# Supplementary Note: Sequential Edits to a Nanobody Against a Putative Phage Protein from *Escherichia coli*

The target was a putative phage protein from *Escherichia coli*; the sequence used may be a single domain of it. The binder was a nanobody of 124 residues. Structures and binding outcomes alike were computed with a structure prediction model, and none was measured. Residues are numbered sequentially along each chain as shown.

Target sequence: MRIEKAKAQLRIMLAGPAASYMTHSPAIKKVLDELEDKDKRIVELTDALMQMINAYKITIRSGYERITECGGDCDSPEKMISENSDIRMAEAVLKAESKSE

Starting binder sequence: QVQLQESGGGLVQAGESLRLSCAASGGTSSLFSMGWFRQAPGKEREFVASILWRTGTTYAMDFVKGRFTISRDNSKNTLYLQMNSLKPEDTAVYYCAANTGNYVGVLPSEYDYWGQGTQVTVSS

Computed backbone of the complex, before any changes:
Amino acid sequence: MRIEKAKAQLRIMLAGPAASYMTHSPAIKKVLDELEDKDKRIVELTDALMQMINAYKITIRSGYERITECGGDCDSPEKMISENSDIRMAEAVLKAESKSE
Amino acid sequence: QVQLQESGGGLVQAGESLRLSCAASGGTSSLFSMGWFRQAPGKEREFVASILWRTGTTYAMDFVKGRFTISRDNSKNTLYLQMNSLKPEDTAVYYCAANTGNYVGVLPSEYDYWGQGTQVTVSS
Repeated sequence: MRIEKAKAQLRIMLAGPAASYMTHSPAIKKVLDELEDKDKRIVELTDALMQMINAYKITIRSGYERITECGGDCDSPEKMISENSDIRMAEAVLKAESKSE
Repeated sequence: QVQLQESGGGLVQAGESLRLSCAASGGTSSLFSMGWFRQAPGKEREFVASILWRTGTTYAMDFVKGRFTISRDNSKNTLYLQMNSLKPEDTAVYYCAANTGNYVGVLPSEYDYWGQGTQVTVSS
């Protein structure tokens, strides 16, 4: 069962009449509330990371343009970005988060 | 396998607004990010804005911040670009692009799928 479906089922149970008969209902509610707070925090971190990744890529492209305009030689923005381990790791984290359930 | 179709382009006067749409179909469950690019005559394709598909988190270039807003409608698998306060300099073919790989991109090479483009012409 996917985590989002499981969370939804537990929320429905807690809203229903049977919740008062279940010993662990307060603990379940506390866990679900903490998961919601963590989900909000993940969205905030994802936004910040996307902003930083794209700002960094733009800085790489701008640097390339300045070097080549002055007659210098350097790798293409595509190569520099594809081979940058920090960018690769950051994008892999974003990809993994987009697939989480 | 992802197929993209833009609409909403046209001729408008400076200061007016226009809303572009991009309908995504095919393997849309694998979408990681989508974006808008534009290409004016004689220029290279230019990044405008992008969105992480699942979260709705956006990024936009400074030259359009405050005027253009990228958004999505998950229920319709549709990407939007709301363009306000249009200027003659915004005249271009606008392209919708999608990525199902690992890139959160500002470069055309970082996007796997492209629409055919929609013309936006802003007269003074």

The target site was almost entirely helical. Nonpolar residues (Val43, Met50, Ile53, Ile58, Pro77, Ile81, Leu94) were interspersed with positive ones (Lys57, Arg61, Lys95, Lys99) and negative ones (Asp47, Glu78, Glu91, Glu97). In the starting design, CDR1 and CDR2 of the binder covered the region around target Met50, Leu94 and Ser98, while CDR3 ran past Lys95, Glu91 and Lys57 to Pro77 and Ile81. Each variant below was compared with the working design, meaning the best design at that point.

## 1. Variant E110W

Binding of the binder after E110W was predicted to be far worse than that of the working design, which therefore kept Glu110. This CDR3 residue had formed a salt bridge with target Lys57 and packed against it, despite lying close to the like-charged Glu91. The model gave no reliable placement for the tryptophan. A probable reason is that tryptophan, being uncharged, could not replace the salt bridge.

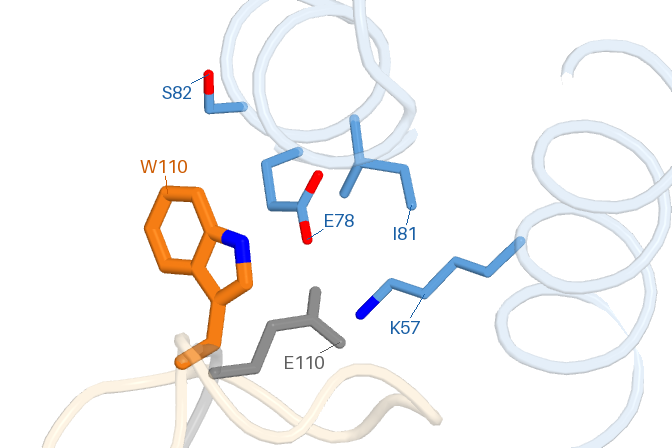
Close-up of E110W laid onto the earlier design's pose, with the old side chain in gray, the new one in orange and target residues Lys57, Glu78, Ile81 and Ser82 in blue. The close-ups each come from a single predicted structure, whose polar contacts are dashed; the text counts only contacts that most of the models share.

## 2. Variant Y103K

Record for Y103K. Predicted outcome: no appreciable change in affinity. The edit was not carried forward. Tyr103, in the middle of CDR3, had packed on target Arg88. Lysine gave up that contact and formed a salt bridge with target Glu91 instead. Nearby, binder Asn102 came to rest on Lys95 and Val104 on Ile53. The new charge pair may simply have offset the lost tyrosine contact.

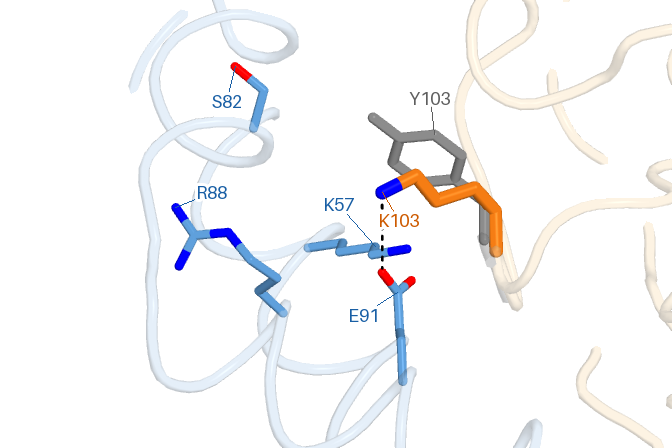
Close-up of Y103K with target residues Lys57, Ser82, Arg88 and Glu91.

## 3. Variant E110D

The E110D variant was built from the working design. Toward the target, it was predicted to be much the weaker binder, and Glu110 was retained. Aspartate keeps the negative charge that had paired with target Lys57, but on a shorter side chain, and its position could not be modelled with confidence. Charge alone was apparently not enough here; the shorter reach may have compromised the salt bridge.

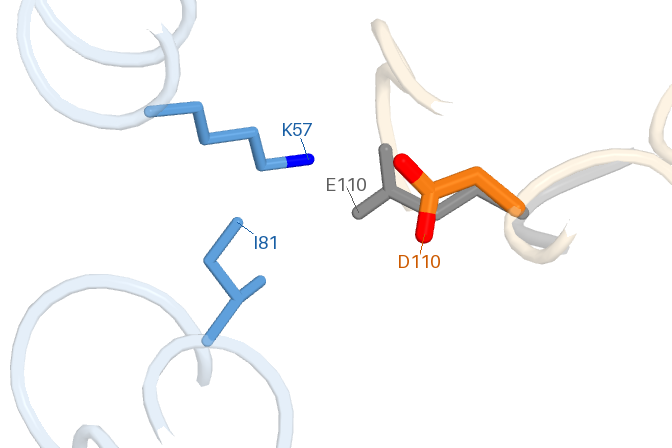
Close-up of E110D laid onto the earlier design's pose, with target residues Lys57 and Ile81.

## 4. Variant G101A

With G101A, the binder was expected to bind the target less avidly, and the working design stayed as it was. Gly101 lies early in CDR3, where its backbone hydrogen-bonded to target Lys95. No dependable arrangement was obtained for the alanine. The edit adds only a methyl group, so one plausible reading is that this stretch of the loop relied on glycine's small size or flexibility.

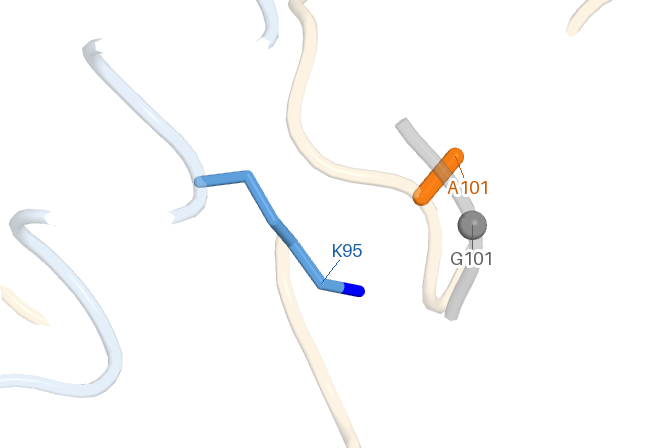
Close-up of G101A laid onto the earlier design's pose, with target residue Lys95.

## 5. Variant G101M

Binding of the binder after G101M was predicted to be worse than that of the working design, so Gly101 remained. The contact at stake was again the backbone hydrogen bond to target Lys95. Methionine offered a long, nonpolar side chain, but the model could not settle where it would sit. As with alanine, any side chain at this position may disturb a loop that suits glycine.

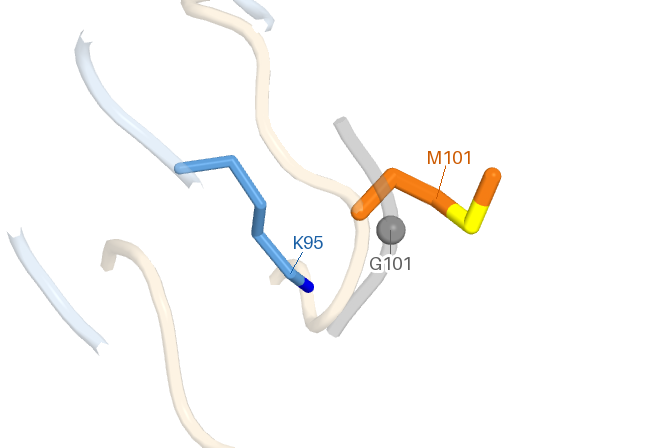
Close-up of G101M laid onto the earlier design's pose, with target residue Lys95.

## 6. Variant T55F + Y103I

Record for T55F + Y103I. Predicted outcome: a gain of affinity. Both edits were carried forward. In CDR2, Thr55 had made only slight contact with target Thr46; Phe55 packed on Thr46, Glu97 and Ser98. In CDR3, Ile103 gave up tyrosine's contact with Arg88 and only grazed Lys57 and Glu91. Binder Asn102 gained contact with Lys95, while Thr57 lost Met50. The larger surface of phenylalanine may have helped, but this pair did not separate the two contributions.

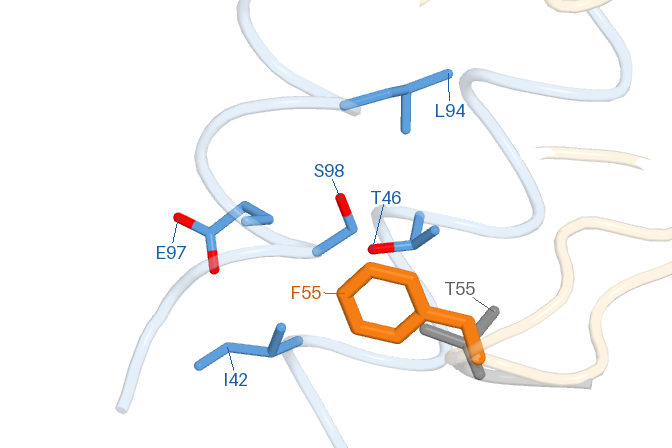
Close-up of T55F with target residues Ile42, Thr46, Leu94, Glu97 and Ser98.

## 7. Variant F32L

The F32L variant was built from the working design. Toward the target, it was predicted to be the stronger binder, and Leu32 was adopted. Phe32, in CDR1, had packed on target Leu94, Lys95 and Ser98; Leu32 kept Lys95 and added Lys99. Binder Ile103 now packed on Leu94 and Lys95, and Leu107 on Arg61. In exchange, Leu52 lost Leu94, Asn102 lost Lys95 and Val104 lost Met50. The smaller leucine may have left room for Ile103 to settle against the target.

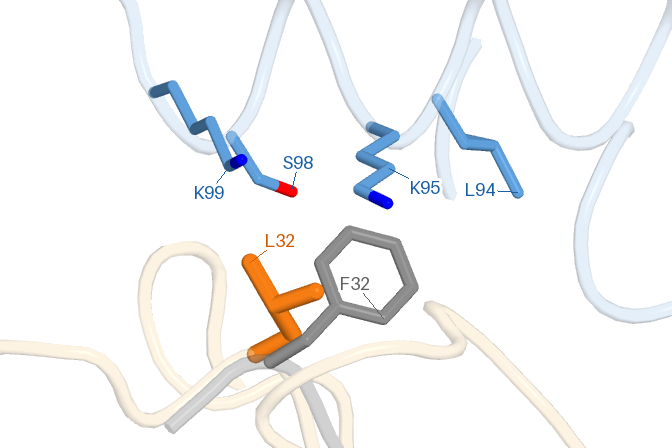
Close-up of F32L with target residues Leu94, Lys95, Ser98 and Lys99.

## 8. Variant L52F + E110I

With L52F + E110I, the binder was expected to bind the target far less avidly, and neither edit was kept. Leu52, in CDR2, had packed on target Met50, while Glu110 still held its salt bridge with Lys57. Neither replacement could be placed with confidence. Isoleucine cannot form a salt bridge, which may account for part of the loss, but the share due to L52F cannot be isolated.

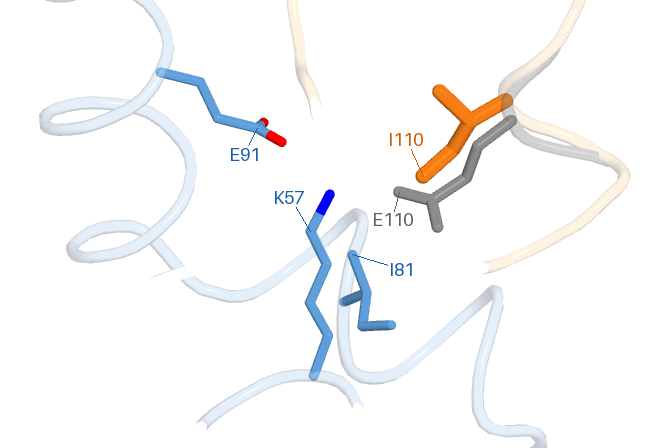
Close-up of E110I laid onto the earlier design's pose, with target residues Lys57, Ile81 and Glu91.

## 9. Variant T58I

Binding of the binder after T58I was predicted to be far worse than that of the working design, so Thr58 stayed. This CDR2 residue hydrogen-bonded to target Gln51 through its backbone, an interaction that isoleucine could in principle also make. The model nevertheless found no trustworthy position for the new residue. The listed contacts do not explain the size of the loss.

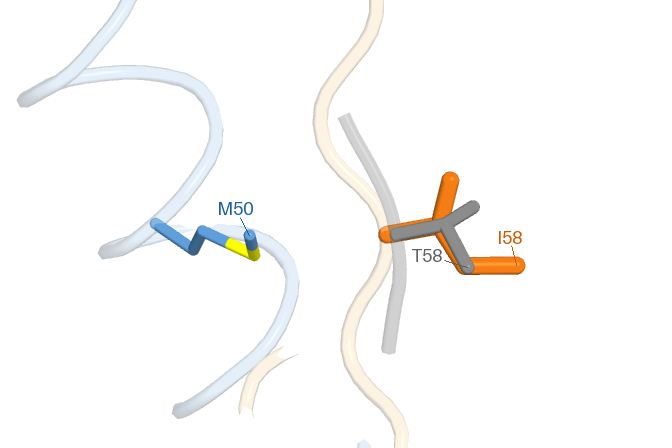
Close-up of T58I laid onto the earlier design's pose, with target residue Met50.

## 10. Variant L52R + R54L

Record for L52R + R54L. Predicted outcome: a large loss of affinity. The working design kept Leu52 and Arg54. Leu52 had packed on target Met50, and the side chain of Arg54 had hydrogen-bonded to the backbone of Glu97 and Ser100 while packing on Ser98. Neither new residue was confidently placed. Leucine cannot make arginine's hydrogen bonds, and arginine brings charge to a spot that had held a nonpolar contact; either change could have contributed.

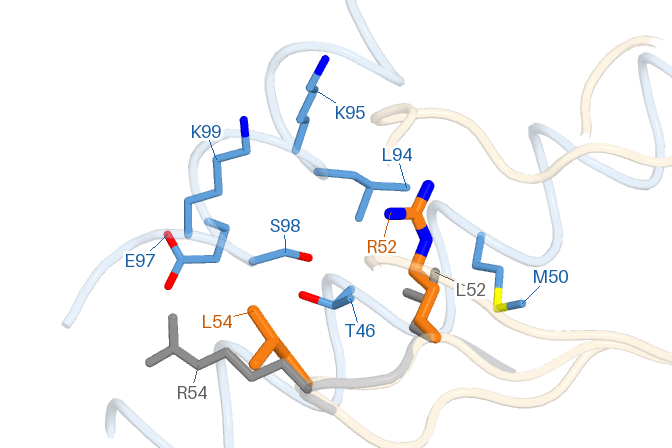
Close-up of R54L and L52R laid onto the earlier design's pose, with target residues Thr46, Met50, Leu94, Lys95, Glu97, Ser98 and Lys99.

## 11. Variant F55T

The F55T variant was built from the working design. Toward the target, it was predicted to be much the weaker binder, and Phe55 was retained. Phe55 had packed on target Ile42, Thr46, Glu97 and Ser98; Thr55 met only Asp47, and the whole binder shifted. Arg54 left Ser98 for a salt bridge with Asp47, Leu32 lost Lys95 and Thr57 lost Asp47. Binder Phe47 reached Ile58, while binder Glu46 came near the like-charged Glu65. The small threonine probably could not replace phenylalanine's broad contact, which suggests that Phe55 mattered in this context.

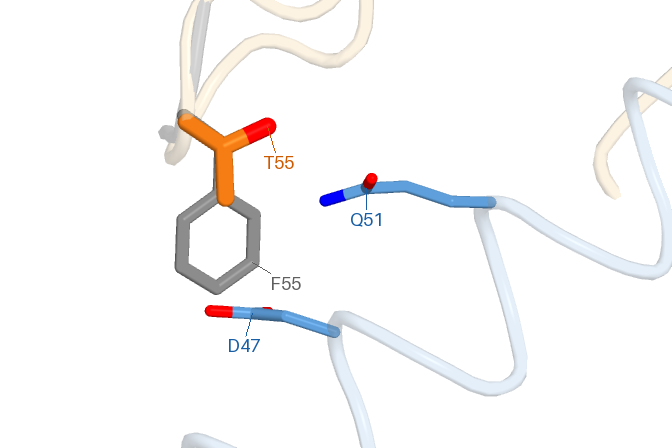
Close-up of F55T, with the old binder laid onto the new pose and target residues Asp47 and Gln51.

## 12. Variant F55E

With F55E, the binder was expected to bind the target far less avidly, and Phe55 again stayed in place. The same packing on target Ile42, Thr46, Glu97 and Ser98 was at risk, and no convincing pose emerged for the glutamate. Its negative charge would replace a nonpolar ring beside the target's own Glu97, so repulsion is a reasonable suspect.

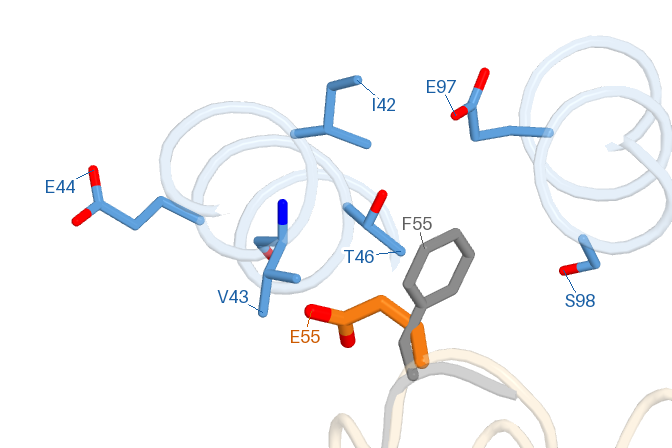
Close-up of F55E laid onto the earlier design's pose, with target residues Ile42, Val43, Glu44, Thr46, Glu97 and Ser98.

## 13. Variant I103E + S109K

Binding of the binder after I103E + S109K was predicted to be far worse than that of the working design, and both edits were dropped. Ile103 had packed on target Glu91, Leu94 and Lys95; Glu103 merely brushed Glu91, a residue of like charge. Lys109, also in CDR3, packed on Glu78, which Ser109 had hardly met. Asn102 gained a hydrogen bond to Lys95, and Val104 gained Met50 and a backbone hydrogen bond to Glu91. However, Leu32 lost Lys95, Tyr59 lost Met50 and Leu107 lost Arg61. The loss of nonpolar contact at 103 may have weighed most, though the pair leaves this unproven.

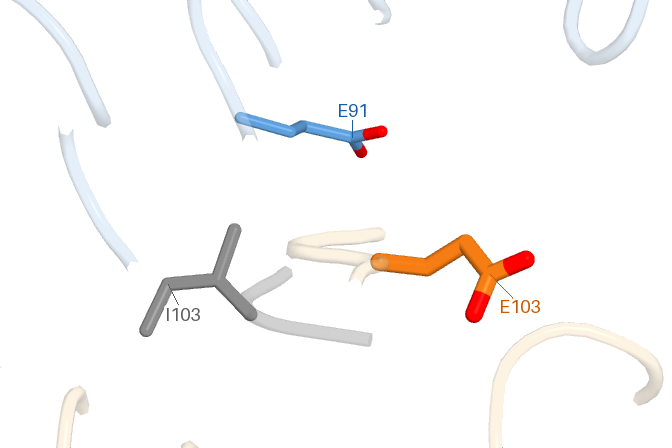
Close-up of I103E, with the old binder laid onto the new pose and target residue Glu91.

## 14. Variant T58R + Y59L

Record for T58R + Y59L. Predicted outcome: a large loss of affinity. Thr58 and Tyr59 were both retained. These CDR2 neighbors had contributed a backbone hydrogen bond to target Gln51 and packing on Met50, Gln51 and Asn54, respectively. The model was unsure of both replacements. Leucine lacks tyrosine's aromatic ring and hydroxyl, a possible cost, but the effects of the two edits cannot be told apart.

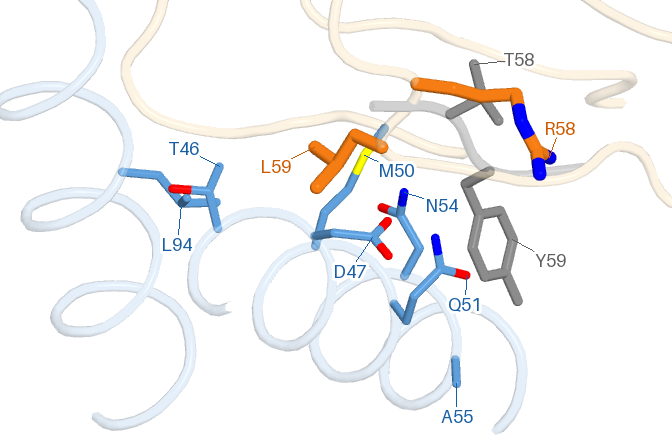
Close-up of Y59L and T58R laid onto the earlier design's pose, with target residues Thr46, Asp47, Met50, Gln51, Asn54, Ala55 and Leu94.

## 15. Variant L107R

The L107R variant was built from the working design. Toward the target, it was predicted to be much the weaker binder, so Leu107 remained. Late in CDR3, Leu107 had packed on target Arg61, Pro77, Glu78 and Ile81. The arginine had no reliable placement. It would put a positive charge near Arg61 and among nonpolar contacts, which may have outweighed any attraction to Glu78.

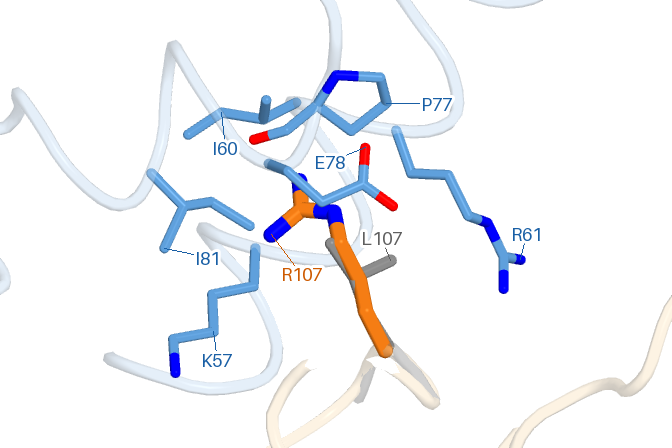
Close-up of L107R laid onto the earlier design's pose, with target residues Lys57, Ile60, Arg61, Pro77, Glu78 and Ile81.

## 16. Variant T57L

With T57L, the binder was expected to bind the target more avidly, and Leu57 was carried forward. Thr57, in CDR2, had packed only on target Asp47. Leu57 kept that contact and added Val43 and Thr46, while binder Leu52 regained Leu94. The larger nonpolar side chain probably suited this patch better.

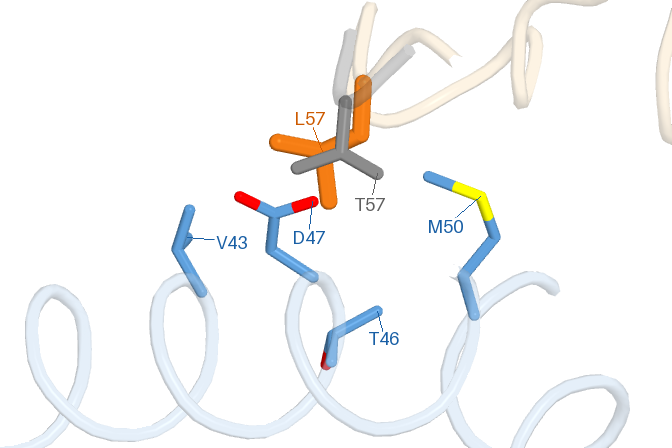
Close-up of T57L with target residues Val43, Thr46, Asp47 and Met50.

## Resulting design

The best design overall was the T57L variant, which combined F32L, T55F, T57L and Y103I. It was predicted to bind far better than the starting design, with moderate confidence in its modelled interface.

Final binder sequence: QVQLQESGGGLVQAGESLRLSCAASGGTSSLLSMGWFRQAPGKEREFVASILWRFGLTYAMDFVKGRFTISRDNSKNTLYLQMNSLKPEDTAVYYCAANTGNIVGVLPSEYDYWGQGTQVTVSS

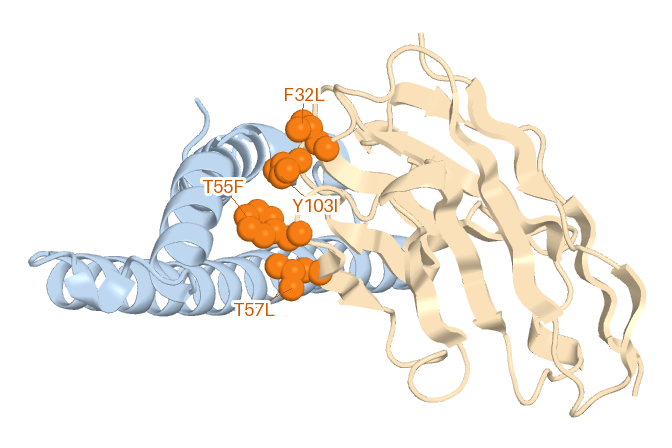
The whole final complex, with the target in pale blue, the binder in pale orange and the side chains that differ from the start as orange spheres.

## What this target wants from a binder

The predictions favor a nonpolar CDR2 surface against target Val43, Thr46 and Ser98: phenylalanine at 55, where threonine and glutamate both fared far worse, and leucine at 57. In CDR1, leucine at 32 was preferred to phenylalanine.

In CDR3, they favor glutamate at 110, facing Lys57. Tryptophan and aspartate each failed there alone, so both charge and length seem to matter. Glycine suits 101, beside Lys95, and leucine suits 107, against Pro77 and Ile81, where arginine was strongly disfavored. Position 103 is less certain: tyrosine and lysine ranked alike early on, while isoleucine and glutamate were tested only alongside other edits.

Thr58 is best left alone, since isoleucine by itself was costly, for reasons the contacts do not show. Leu52, Arg54 and Tyr59 also look worth keeping, but they were changed only in pairs, so their individual value remains open. Above all, the predictions advise against negative charge near Glu97, added bulk at 101 and any loss of the Glu110 pairing with Lys57.